# Mutating a nanobody against a DNA ligase BRCT domain

The target is the BRCT domain of DNA ligase from Campylobacter curvus.

Target sequence: ITQNAFSGKSVVITGTLSRPRDEIKAELEGYGAKVVGSVSKKTDFVLAGSNAGSKLQKAVELGVRVIDEGEFERLKLEI

Starting nanobody, numbered sequentially like the target: EVQLVESGGGLVQAGGSLRLSCVASGINISTNVMAWYRQPPGNERDWVATIWGDYIDYADSVKGRFTVSRDNAKNTLYLQMNSLEPEDTATYYCWDNRNQIWGQGTLVTVSS

Computed backbone of the complex, before any changes:
């Protein structure tokens, strides 16, 4: 049984990240996450880099949890 | 335990200023998305301002009048409110996105 912080989760990626966005998206999808383009109340979290803009603000308005790259890397280690 | 405690509210005349404080414990505010919200009497809670690292944003209704800031050494978030008007009357809440927790609120009343 594969249990991890990402499986079955809806995730938005925004802002400038330290690694290519496509690489991070592929990692998330490999862990069973669904990477979507828009933040909604059903979004489980937003992975935000620098200059995250309107998607970060939308997450705040909707109460959606925001994590940075550091927390993403930490959660991966728990898999 | 994680706590947010707001203070600094009170009665102020229109055109006046107040500075609200939100003292955090059990979390590090410098790394979390933090926000101020307000709830006018009889209305829904409205977003006011967001701060995350160097990112800061404000609701259109308060831009130019309100300034959010933080003091990392005191683990305290501030909201400086200038040019207050009666429509700014509300209970103001501090919010921590990571833990999804609210403070108890501090009441600001702006009289004309």
């Amino acid at each position: 049984i594969t249990q991890n912080a990402f499986s079955g989760k809806s995730v938005v990626i925004t802002g400038t990240l330290s690694r290519p966005r496509d690489e991070i998206k592929a990692e998330l999808e490999g862990y069973g996450a669904k990477v979507v383009g828009s933040v909604s109340k059903k979004t489980d979290f937003v992975l935000a880099g620098s200059n995250a803009g309107s998607k970060l603000q939308k997450a705040v308005e909707l109460g959606v949890r925001v994590i940075d790259e550091g927390e993403f890397e930490r959660l991966k280690l728990e898999i | 335990e994680v706590q947010l405690v707001e203070s600094g509210g009170g009665l102020v005349q229109a055109g006046g200023s107040l500075r609200l404080s939100c003292v955090a414990s059990g979390i590090n505010i410098s790394t979390n998305v933090m926000a101020w919200y307000r709830q006018p009497p009889g209305n829904e809670r409205d977003w006011v301002a967001t701060i995350w690292g160097d990112y800061i944003d404000y609701a259109d209704s308060v831009k130019g009048r309100f300034t959010v800031s933080r003091d990392n050494a005191k683990n305290t978030l501030y909201l400086q409110m200038n040019s207050l008007e009666p429509e700014d009357t509300a209970t103001y809440y501090c919010w921590d996105n990571r833990n999804q927790i609210w403070g108890q609120g501090t009441l600001v009343t702006v009289s004309s």

All structures and binding effects here are model predictions, and experiments might show something different.

## Round 1: Val33Met + Asp57Asn

The binder's Val33, in CDR1, rests against target Val66, while its Asp57, in CDR2, grazes target Gln57. The pair is predicted to be tolerated, with no clear change, and the parent sequence stays. Met33 reaches target Val60 as well as Val66, and Asn57 hydrogen-bonds to Gln57. Losses elsewhere, including binder Trp95's contact with Val60, may cancel these additions.

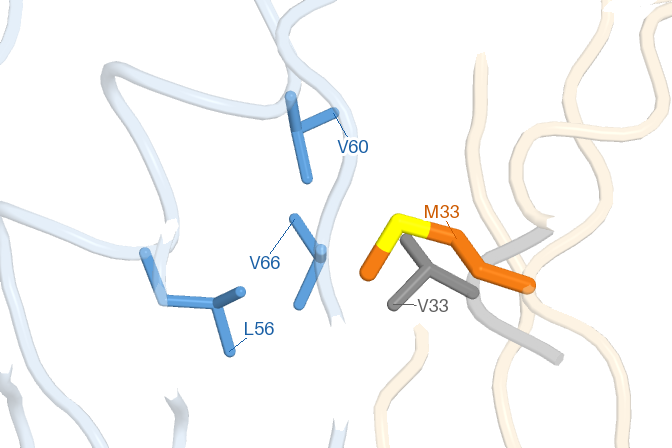
Val33Met near target Leu56, Val60 and Val66, with the old side chain gray, the new one orange and target residues blue. The close-ups each come from a single predicted structure, whose polar contacts are dashed; only those that persist from model to model count as bonds in the text.

## Round 2: Tyr55Leu + Gln100Ser

Tyr55 in CDR2 lies against target Leu56, and Gln100 in CDR3 hydrogen-bonds to the backbone of target Gly63. The variant ranks far lower. It cannot be placed reliably on the target, so there are no new contacts to read. Both replacements are shorter and may fall short of their partners.

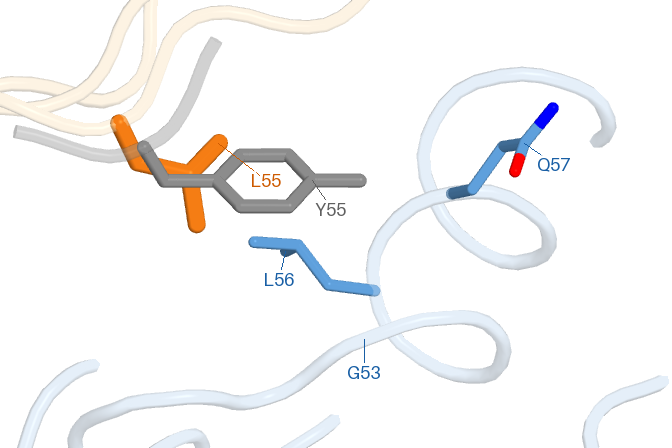
Tyr55Leu with target Gly53, Leu56 and Gln57.

## Round 3: Thr50Val + Asp57Asn

In CDR2, Thr50 hydrogen-bonds to target Gln57, which binder Asp57 only brushes. The computed effect is about neutral, and neither mutation is kept. Val50, lacking a hydroxyl, leans on target Val60 instead, while Asn57 bonds to Gln57. One hydrogen bond may simply stand in for the other.

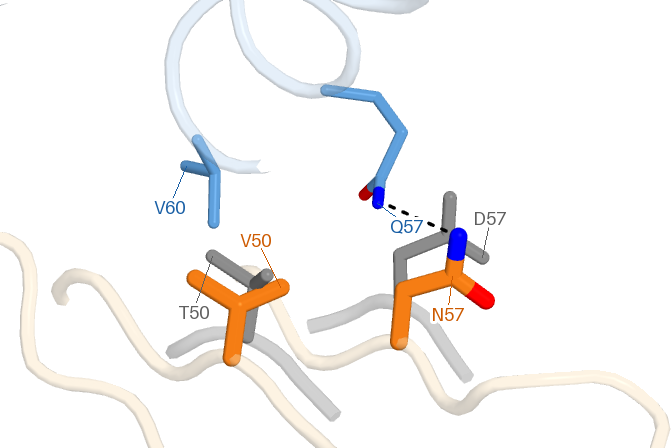
Thr50Val + Asp57Asn with target Gln57 and Val60.

## Round 4: Tyr55Glu + Asn97Asp

Tyr55 covers target Leu56. Asn97, in CDR3, hydrogen-bonds to the backbone of target Val64 and Val66 and sits against Arg65 and Val66. A large predicted loss follows, with no dependable binding pose. Aspartate cannot donate a hydrogen bond as asparagine does, and glutamate is a poor partner for leucine, so either could be responsible.

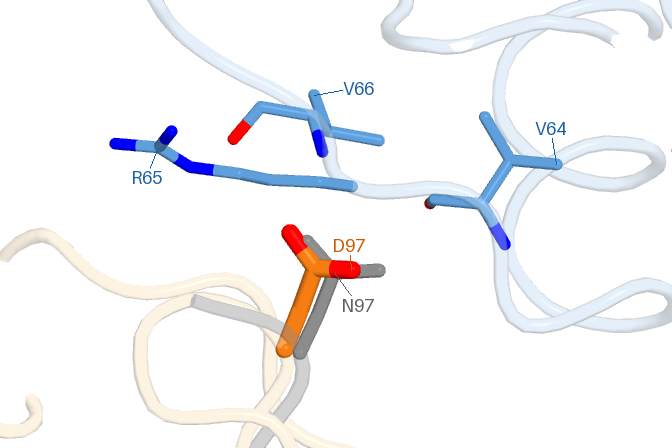
Asn97Asp, laid onto the earlier design's pose, with target Val64, Arg65 and Val66.

## Round 5: Thr50Ile + Asn97Pro

Here the binder gives up Thr50, which bonds to target Gln57, and Asn97, which bonds to the Val64 and Val66 backbone. This is expected to be a weaker binder, and its placement is uncertain. Since valine was tolerated at 50 in round 3, I suspect proline, which has no hydrogen-bond donor, though isoleucine's extra bulk could also matter.

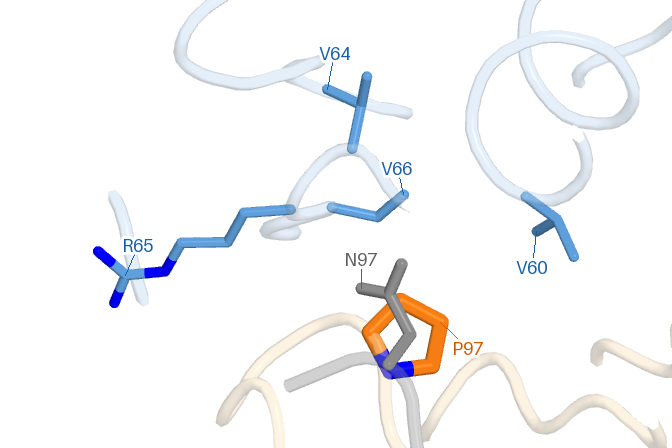
Asn97Pro with target Val60, Val64, Arg65 and Val66.

## Round 6: Tyr55Phe + Asn97Tyr

The positions are again Tyr55, on target Leu56, and Asn97, along the target backbone. The combination is computed to be strongly unfavorable and yields no trustworthy complex. Phenylalanine keeps the ring at 55, whereas tyrosine at 97 is probably too large to reproduce the amide's close-range bonds.

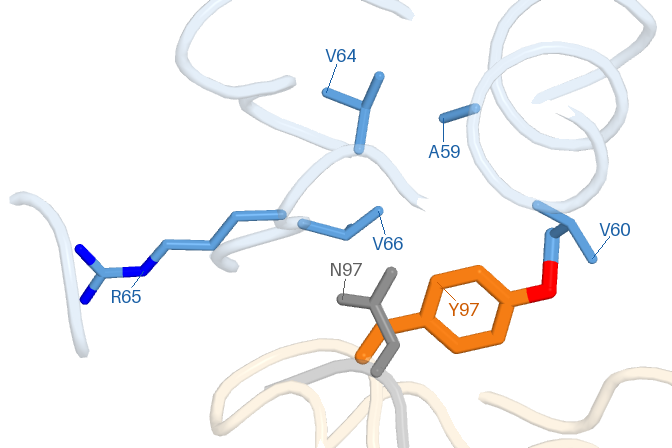
Asn97Tyr with target Ala59, Val60 and Val64 through Val66.

## Round 7: Tyr55Phe + Asp57Ala

Binder Tyr55 contacts target Leu56, and Asp57 sits at the fringe of target Gln57. The variant ranks lower. Phe55 still meets Leu56, but Ala57 has no lasting partner. Binder Trp47 and Thr50 pick up target Glu61 and Val60, respectively, while Trp95 loses Val60 and Gln100 loses its Gly63 bond. That shift may be the cost, but it cannot be assigned to either mutation.

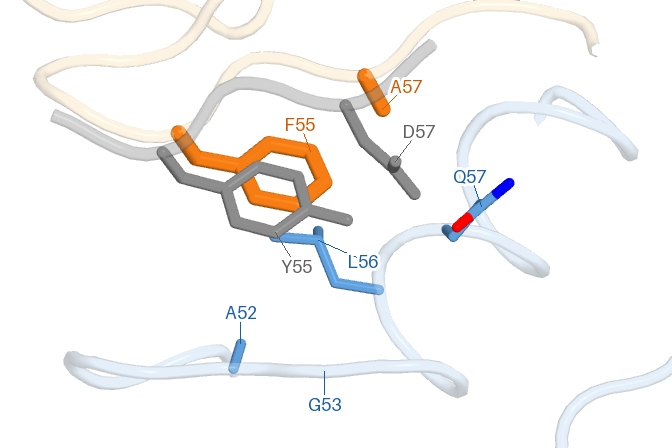
Tyr55Phe + Asp57Ala with target Ala52, Gly53, Leu56 and Gln57.

## Round 8: Tyr55Lys + Arg98Glu

Tyr55 rests on target Leu56, and Arg98 in CDR3 forms a salt bridge with target Glu71. Changing both is predicted to be severely damaging, and the binder's position is left unresolved. Glu98 would face a like charge in Glu71, and Lys55 would replace a flat hydrophobic contact with a flexible, charged chain.

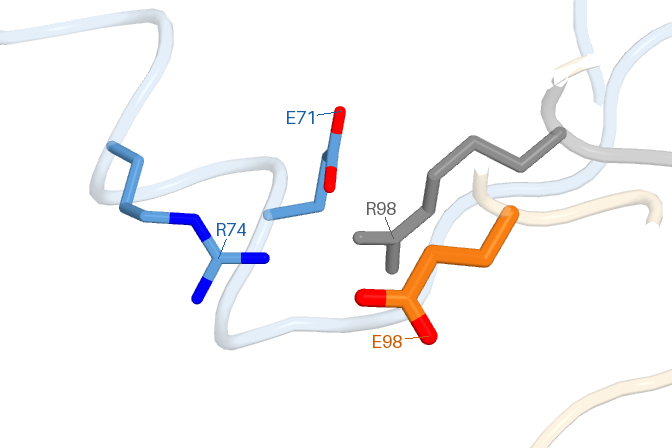
Arg98Glu with target Glu71 and Arg74.

## Round 9: Thr50His + Asp57Leu

Both binder residues face target Gln57, Thr50 through a hydrogen bond and Asp57 only marginally. The result is a predicted loss, without a reliable pose. Histidine may crowd a spot that accommodates threonine or valine, and leucine offers the glutamine no polar partner.

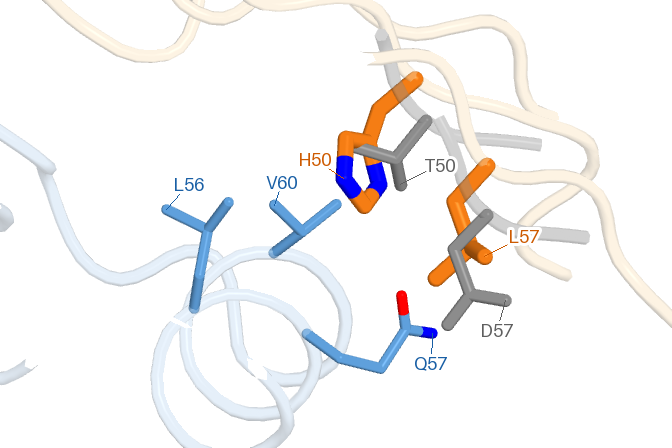
Thr50His + Asp57Leu with target Leu56, Gln57 and Val60.

## Round 10: Arg98Gln + Gln100Phe

In CDR3, Arg98 pairs with target Glu71 and Gln100 bonds to the Gly63 backbone. This variant is expected to be a much weaker binder, and no convincing arrangement emerges. Gln98 may give up the salt bridge without adding enough in return, while the Phe100 side chain cannot make the bond to Gly63.

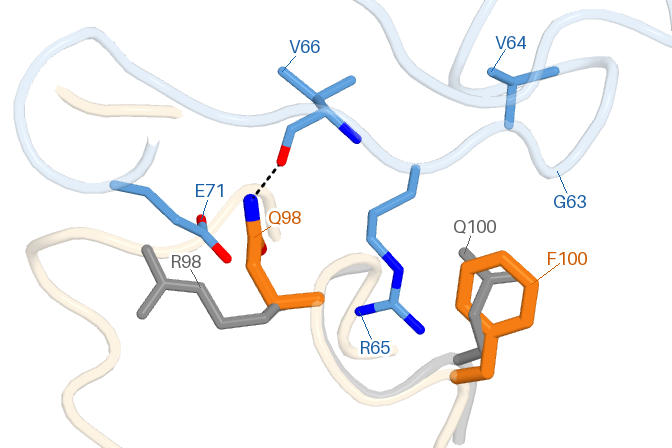
Arg98Gln + Gln100Phe with target Gly63 through Val66 and Glu71.

## Round 11: Trp95Val + Asn97Trp

Trp95 in CDR3 lies over target Val60 and Gly63, close to Asn97 and its bonds to the target backbone. The design ranks far below the parent sequence, and where it sits is unclear. Valine would plausibly leave a gap at 95, while tryptophan would crowd the site of a small amide.

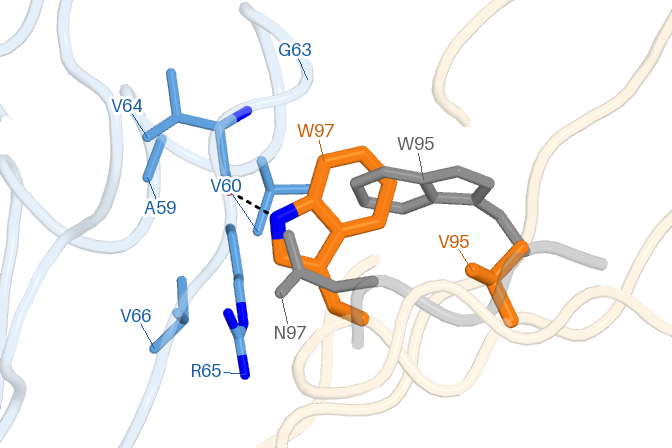
Trp95Val + Asn97Trp with target Ala59, Val60 and Gly63 through Val66.

## Round 12: Asn32Tyr + Val33Met

In CDR1, Asn32 has no persistent target contact and Val33 touches target Val66. The pair is computed to be favorable, and both mutations enter the parent sequence. Met33 spans Val60 and Val66, while Tyr32 stays off the target. Binder Trp47 moves from Gln57 to Val60 and Glu61, and Thr50 gains Val60; Trp95 loses Val60 and Trp52 loses Leu56.

Fuller coverage of the target's valines may help. However, Met33 brought no net gain alongside Asn57 in round 1, so it cannot take sole credit.

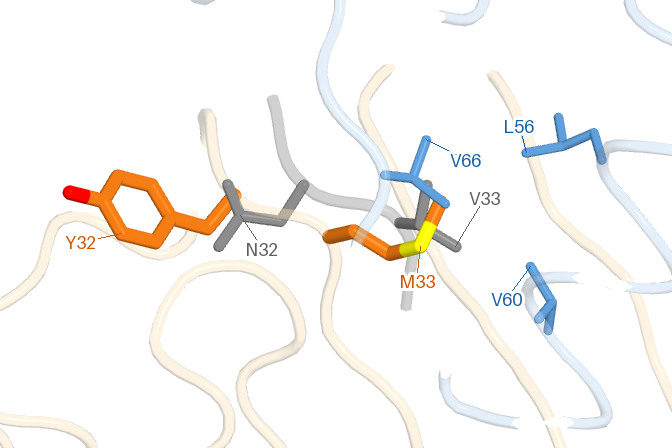
Asn32Tyr + Val33Met with target Leu56, Val60 and Val66.

## Round 13: Tyr55Leu + Gln100Trp

Tyr55 still meets target Leu56, and Gln100 still bonds to the Gly63 backbone. Replacing them is predicted to be highly damaging, with no credible pose. Leu55 also appeared in round 2, which casts suspicion on losing the ring, but both rounds remove Gln100 too.

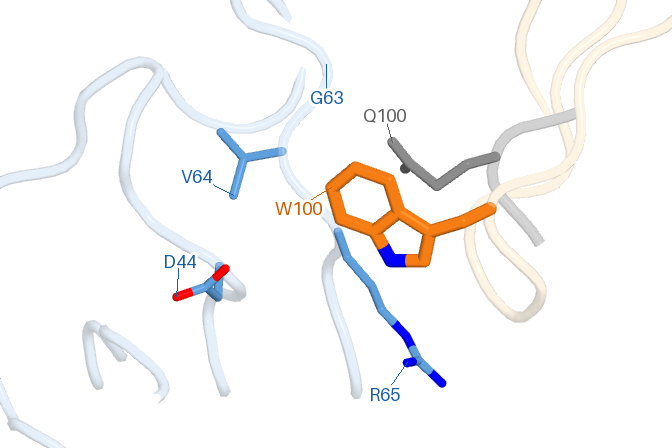
Gln100Trp with target Asp44, Gly63, Val64 and Arg65.

## Round 14: Trp95Tyr + Arg98Tyr

Trp95 now touches only target Gly63. Arg98 has its Glu71 salt bridge and a backbone hydrogen bond to Arg65, but it also lies near the positive charges of target Arg65 and Arg74. The double mutation is predicted to be advantageous and is carried forward.

Tyr95 keeps the Gly63 contact and adds a hydrogen bond to its backbone. Tyr98 retains the backbone bond, hydrogen-bonds to Arg65, Glu71 and Arg74, and lies against Arg65, Ile67 and Glu71. A neutral ring with a hydroxyl probably suits this mixed-charge patch, engaging both charges without repulsion, although the two tyrosines' contributions are not separated.

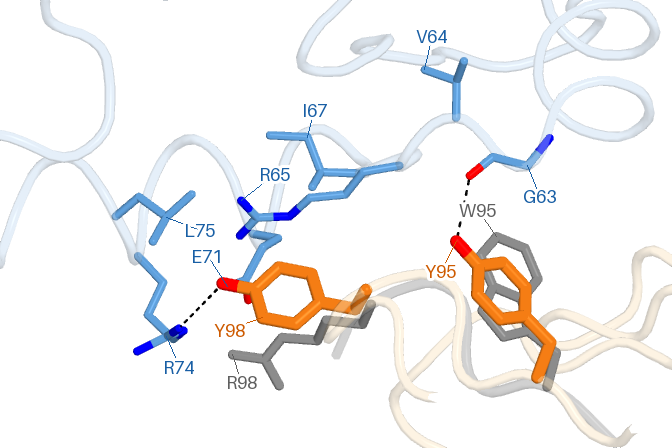
Trp95Tyr + Arg98Tyr with target Gly63, Arg65, Ile67, Glu71 and Arg74.

## Round 15: Met33Val + Tyr98Pro

Met33 bridges target Val60 and Val66, and Tyr98 engages Arg65, Ile67, Glu71 and Arg74. The variant ranks much lower. Val33 reaches only Val66, and Pro98 keeps just the backbone bond to Arg65. Binder Trp52 also loses Val66 and Ile67, and Tyr95 its Gly63 bond. Asn97 gains contact with Val66, apparently too little to compensate.

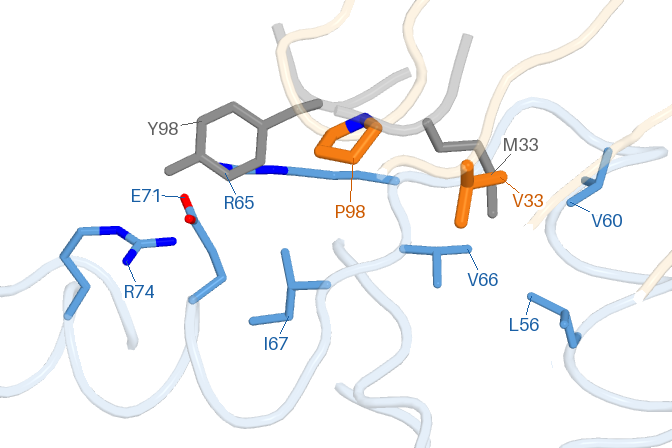
Met33Val + Tyr98Pro with target Val60, Arg65, Val66, Ile67, Glu71 and Arg74.

## Round 16: Asn28Thr + Asp57Asn

Asn28 in CDR1 has no stable partner on the target, and binder Asp57 skims target Gln57. The ranking is essentially unchanged, so the parent sequence stands. Thr28 remains out of contact, while Asn57 and Tyr55 both hydrogen-bond to Gln57. As in rounds 1 and 3, new bonds to this glutamine seem to buy little, perhaps because water serves it equally well.

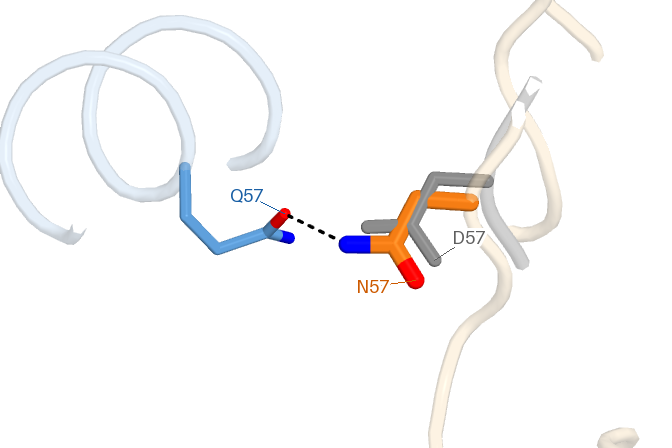
Asp57Asn with target Gln57.

## Round 17: Met33Leu + Tyr55Val

Met33 covers target Val60 and Val66, and Tyr55 covers Leu56. This pair is computed to be unfavorable. Leu33 keeps both valines, but Val55 hardly reaches Leu56. Binder Trp52 picks up Leu56, while Tyr95 loses Gly63 altogether. The short side chain at 55 is a likely cause, though leucine could contribute to the shift.

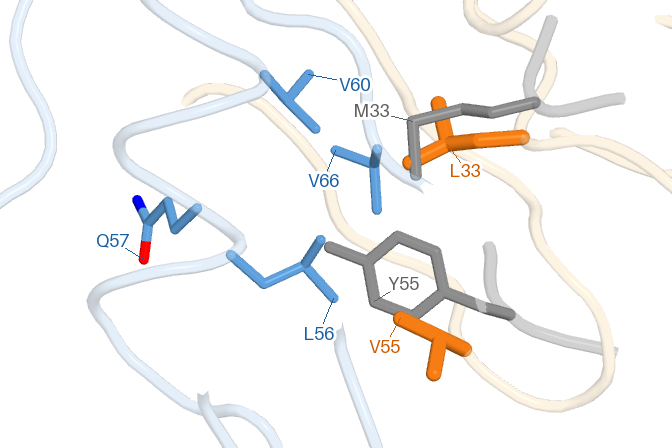
Met33Leu + Tyr55Val with target Leu56, Gln57, Val60 and Val66.

## Round 18: Ile29Val + Asp57Lys

Ile29 in CDR1 makes no sustained target contact, and binder Asp57 is at the edge of target Gln57. The outcome is a predicted gain, and both mutations are kept. Val29 stays off the target and Lys57 only grazes Gln57, so the contacts do not explain the improvement.

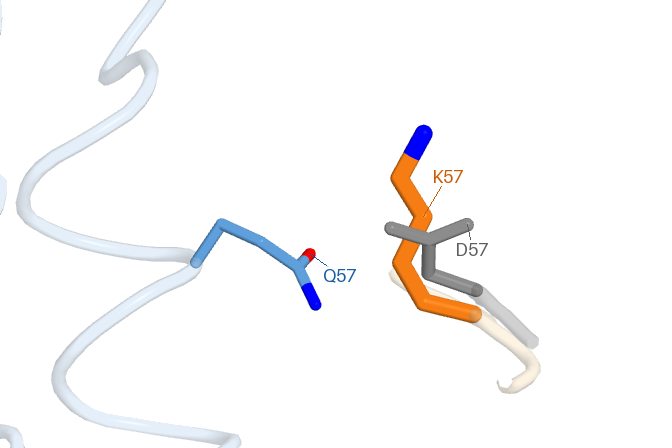
Asp57Lys with target Gln57.

## What the target wants from a binder

The best design overall comes from round 18 and carries Ile29Val + Asn32Tyr + Val33Met + Asp57Lys + Trp95Tyr + Arg98Tyr. It ranks far above the start, with a confidently predicted interface.

Final sequence: EVQLVESGGGLVQAGGSLRLSCVASGINVSTYMMAWYRQPPGNERDWVATIWGDYIKYADSVKGRFTVSRDNAKNTLYLQMNSLEPEDTATYYCYDNYNQIWGQGTLVTVSS

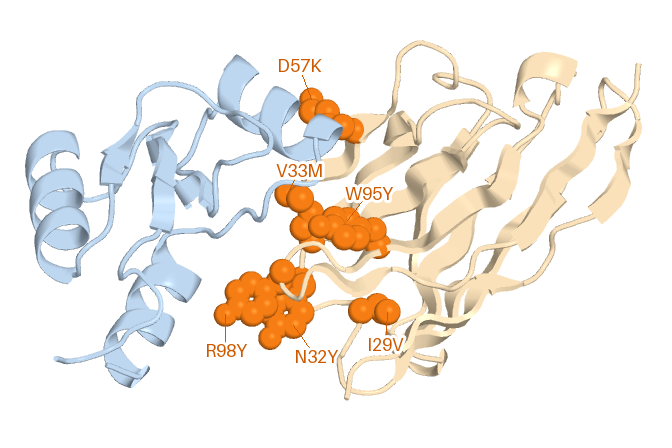
The final complex, with the target pale blue, the binder pale orange and side chains that differ from the start as orange spheres.

The predictions favor hydrophobic cover for the target's Leu56, Val60 and Val66. On the binder, that means methionine at 33 spanning the valines, tyrosine at 55 on Leu56, and a small threonine or valine at 50. Framework Trp47 lies over target Gln57, Val60 and Glu61, and CDR2 Trp52 over Val66 through Asp68.

They also favor hydrogen bonds to the target's backbone, from binder Tyr37 to Val60 and Gly63, from Tyr95 to Gly63, and from the compact amide of Asn97 to Val64 and Val66. At binder position 98, tyrosine suits the mixed charges of target Arg65, Glu71 and Arg74.

Every variant replacing Tyr55, Asn97 or Gln100 ranks lower, although Gln100 makes no steady contact in the final model. The predictions also disfavor variants with bulkier residues at 50, valine at 95, or glutamate, glutamine or proline at 98, and extra hydrogen bonds to target Gln57 bring no clear gain. Because all mutations come in pairs, these preferences at single positions remain inferences.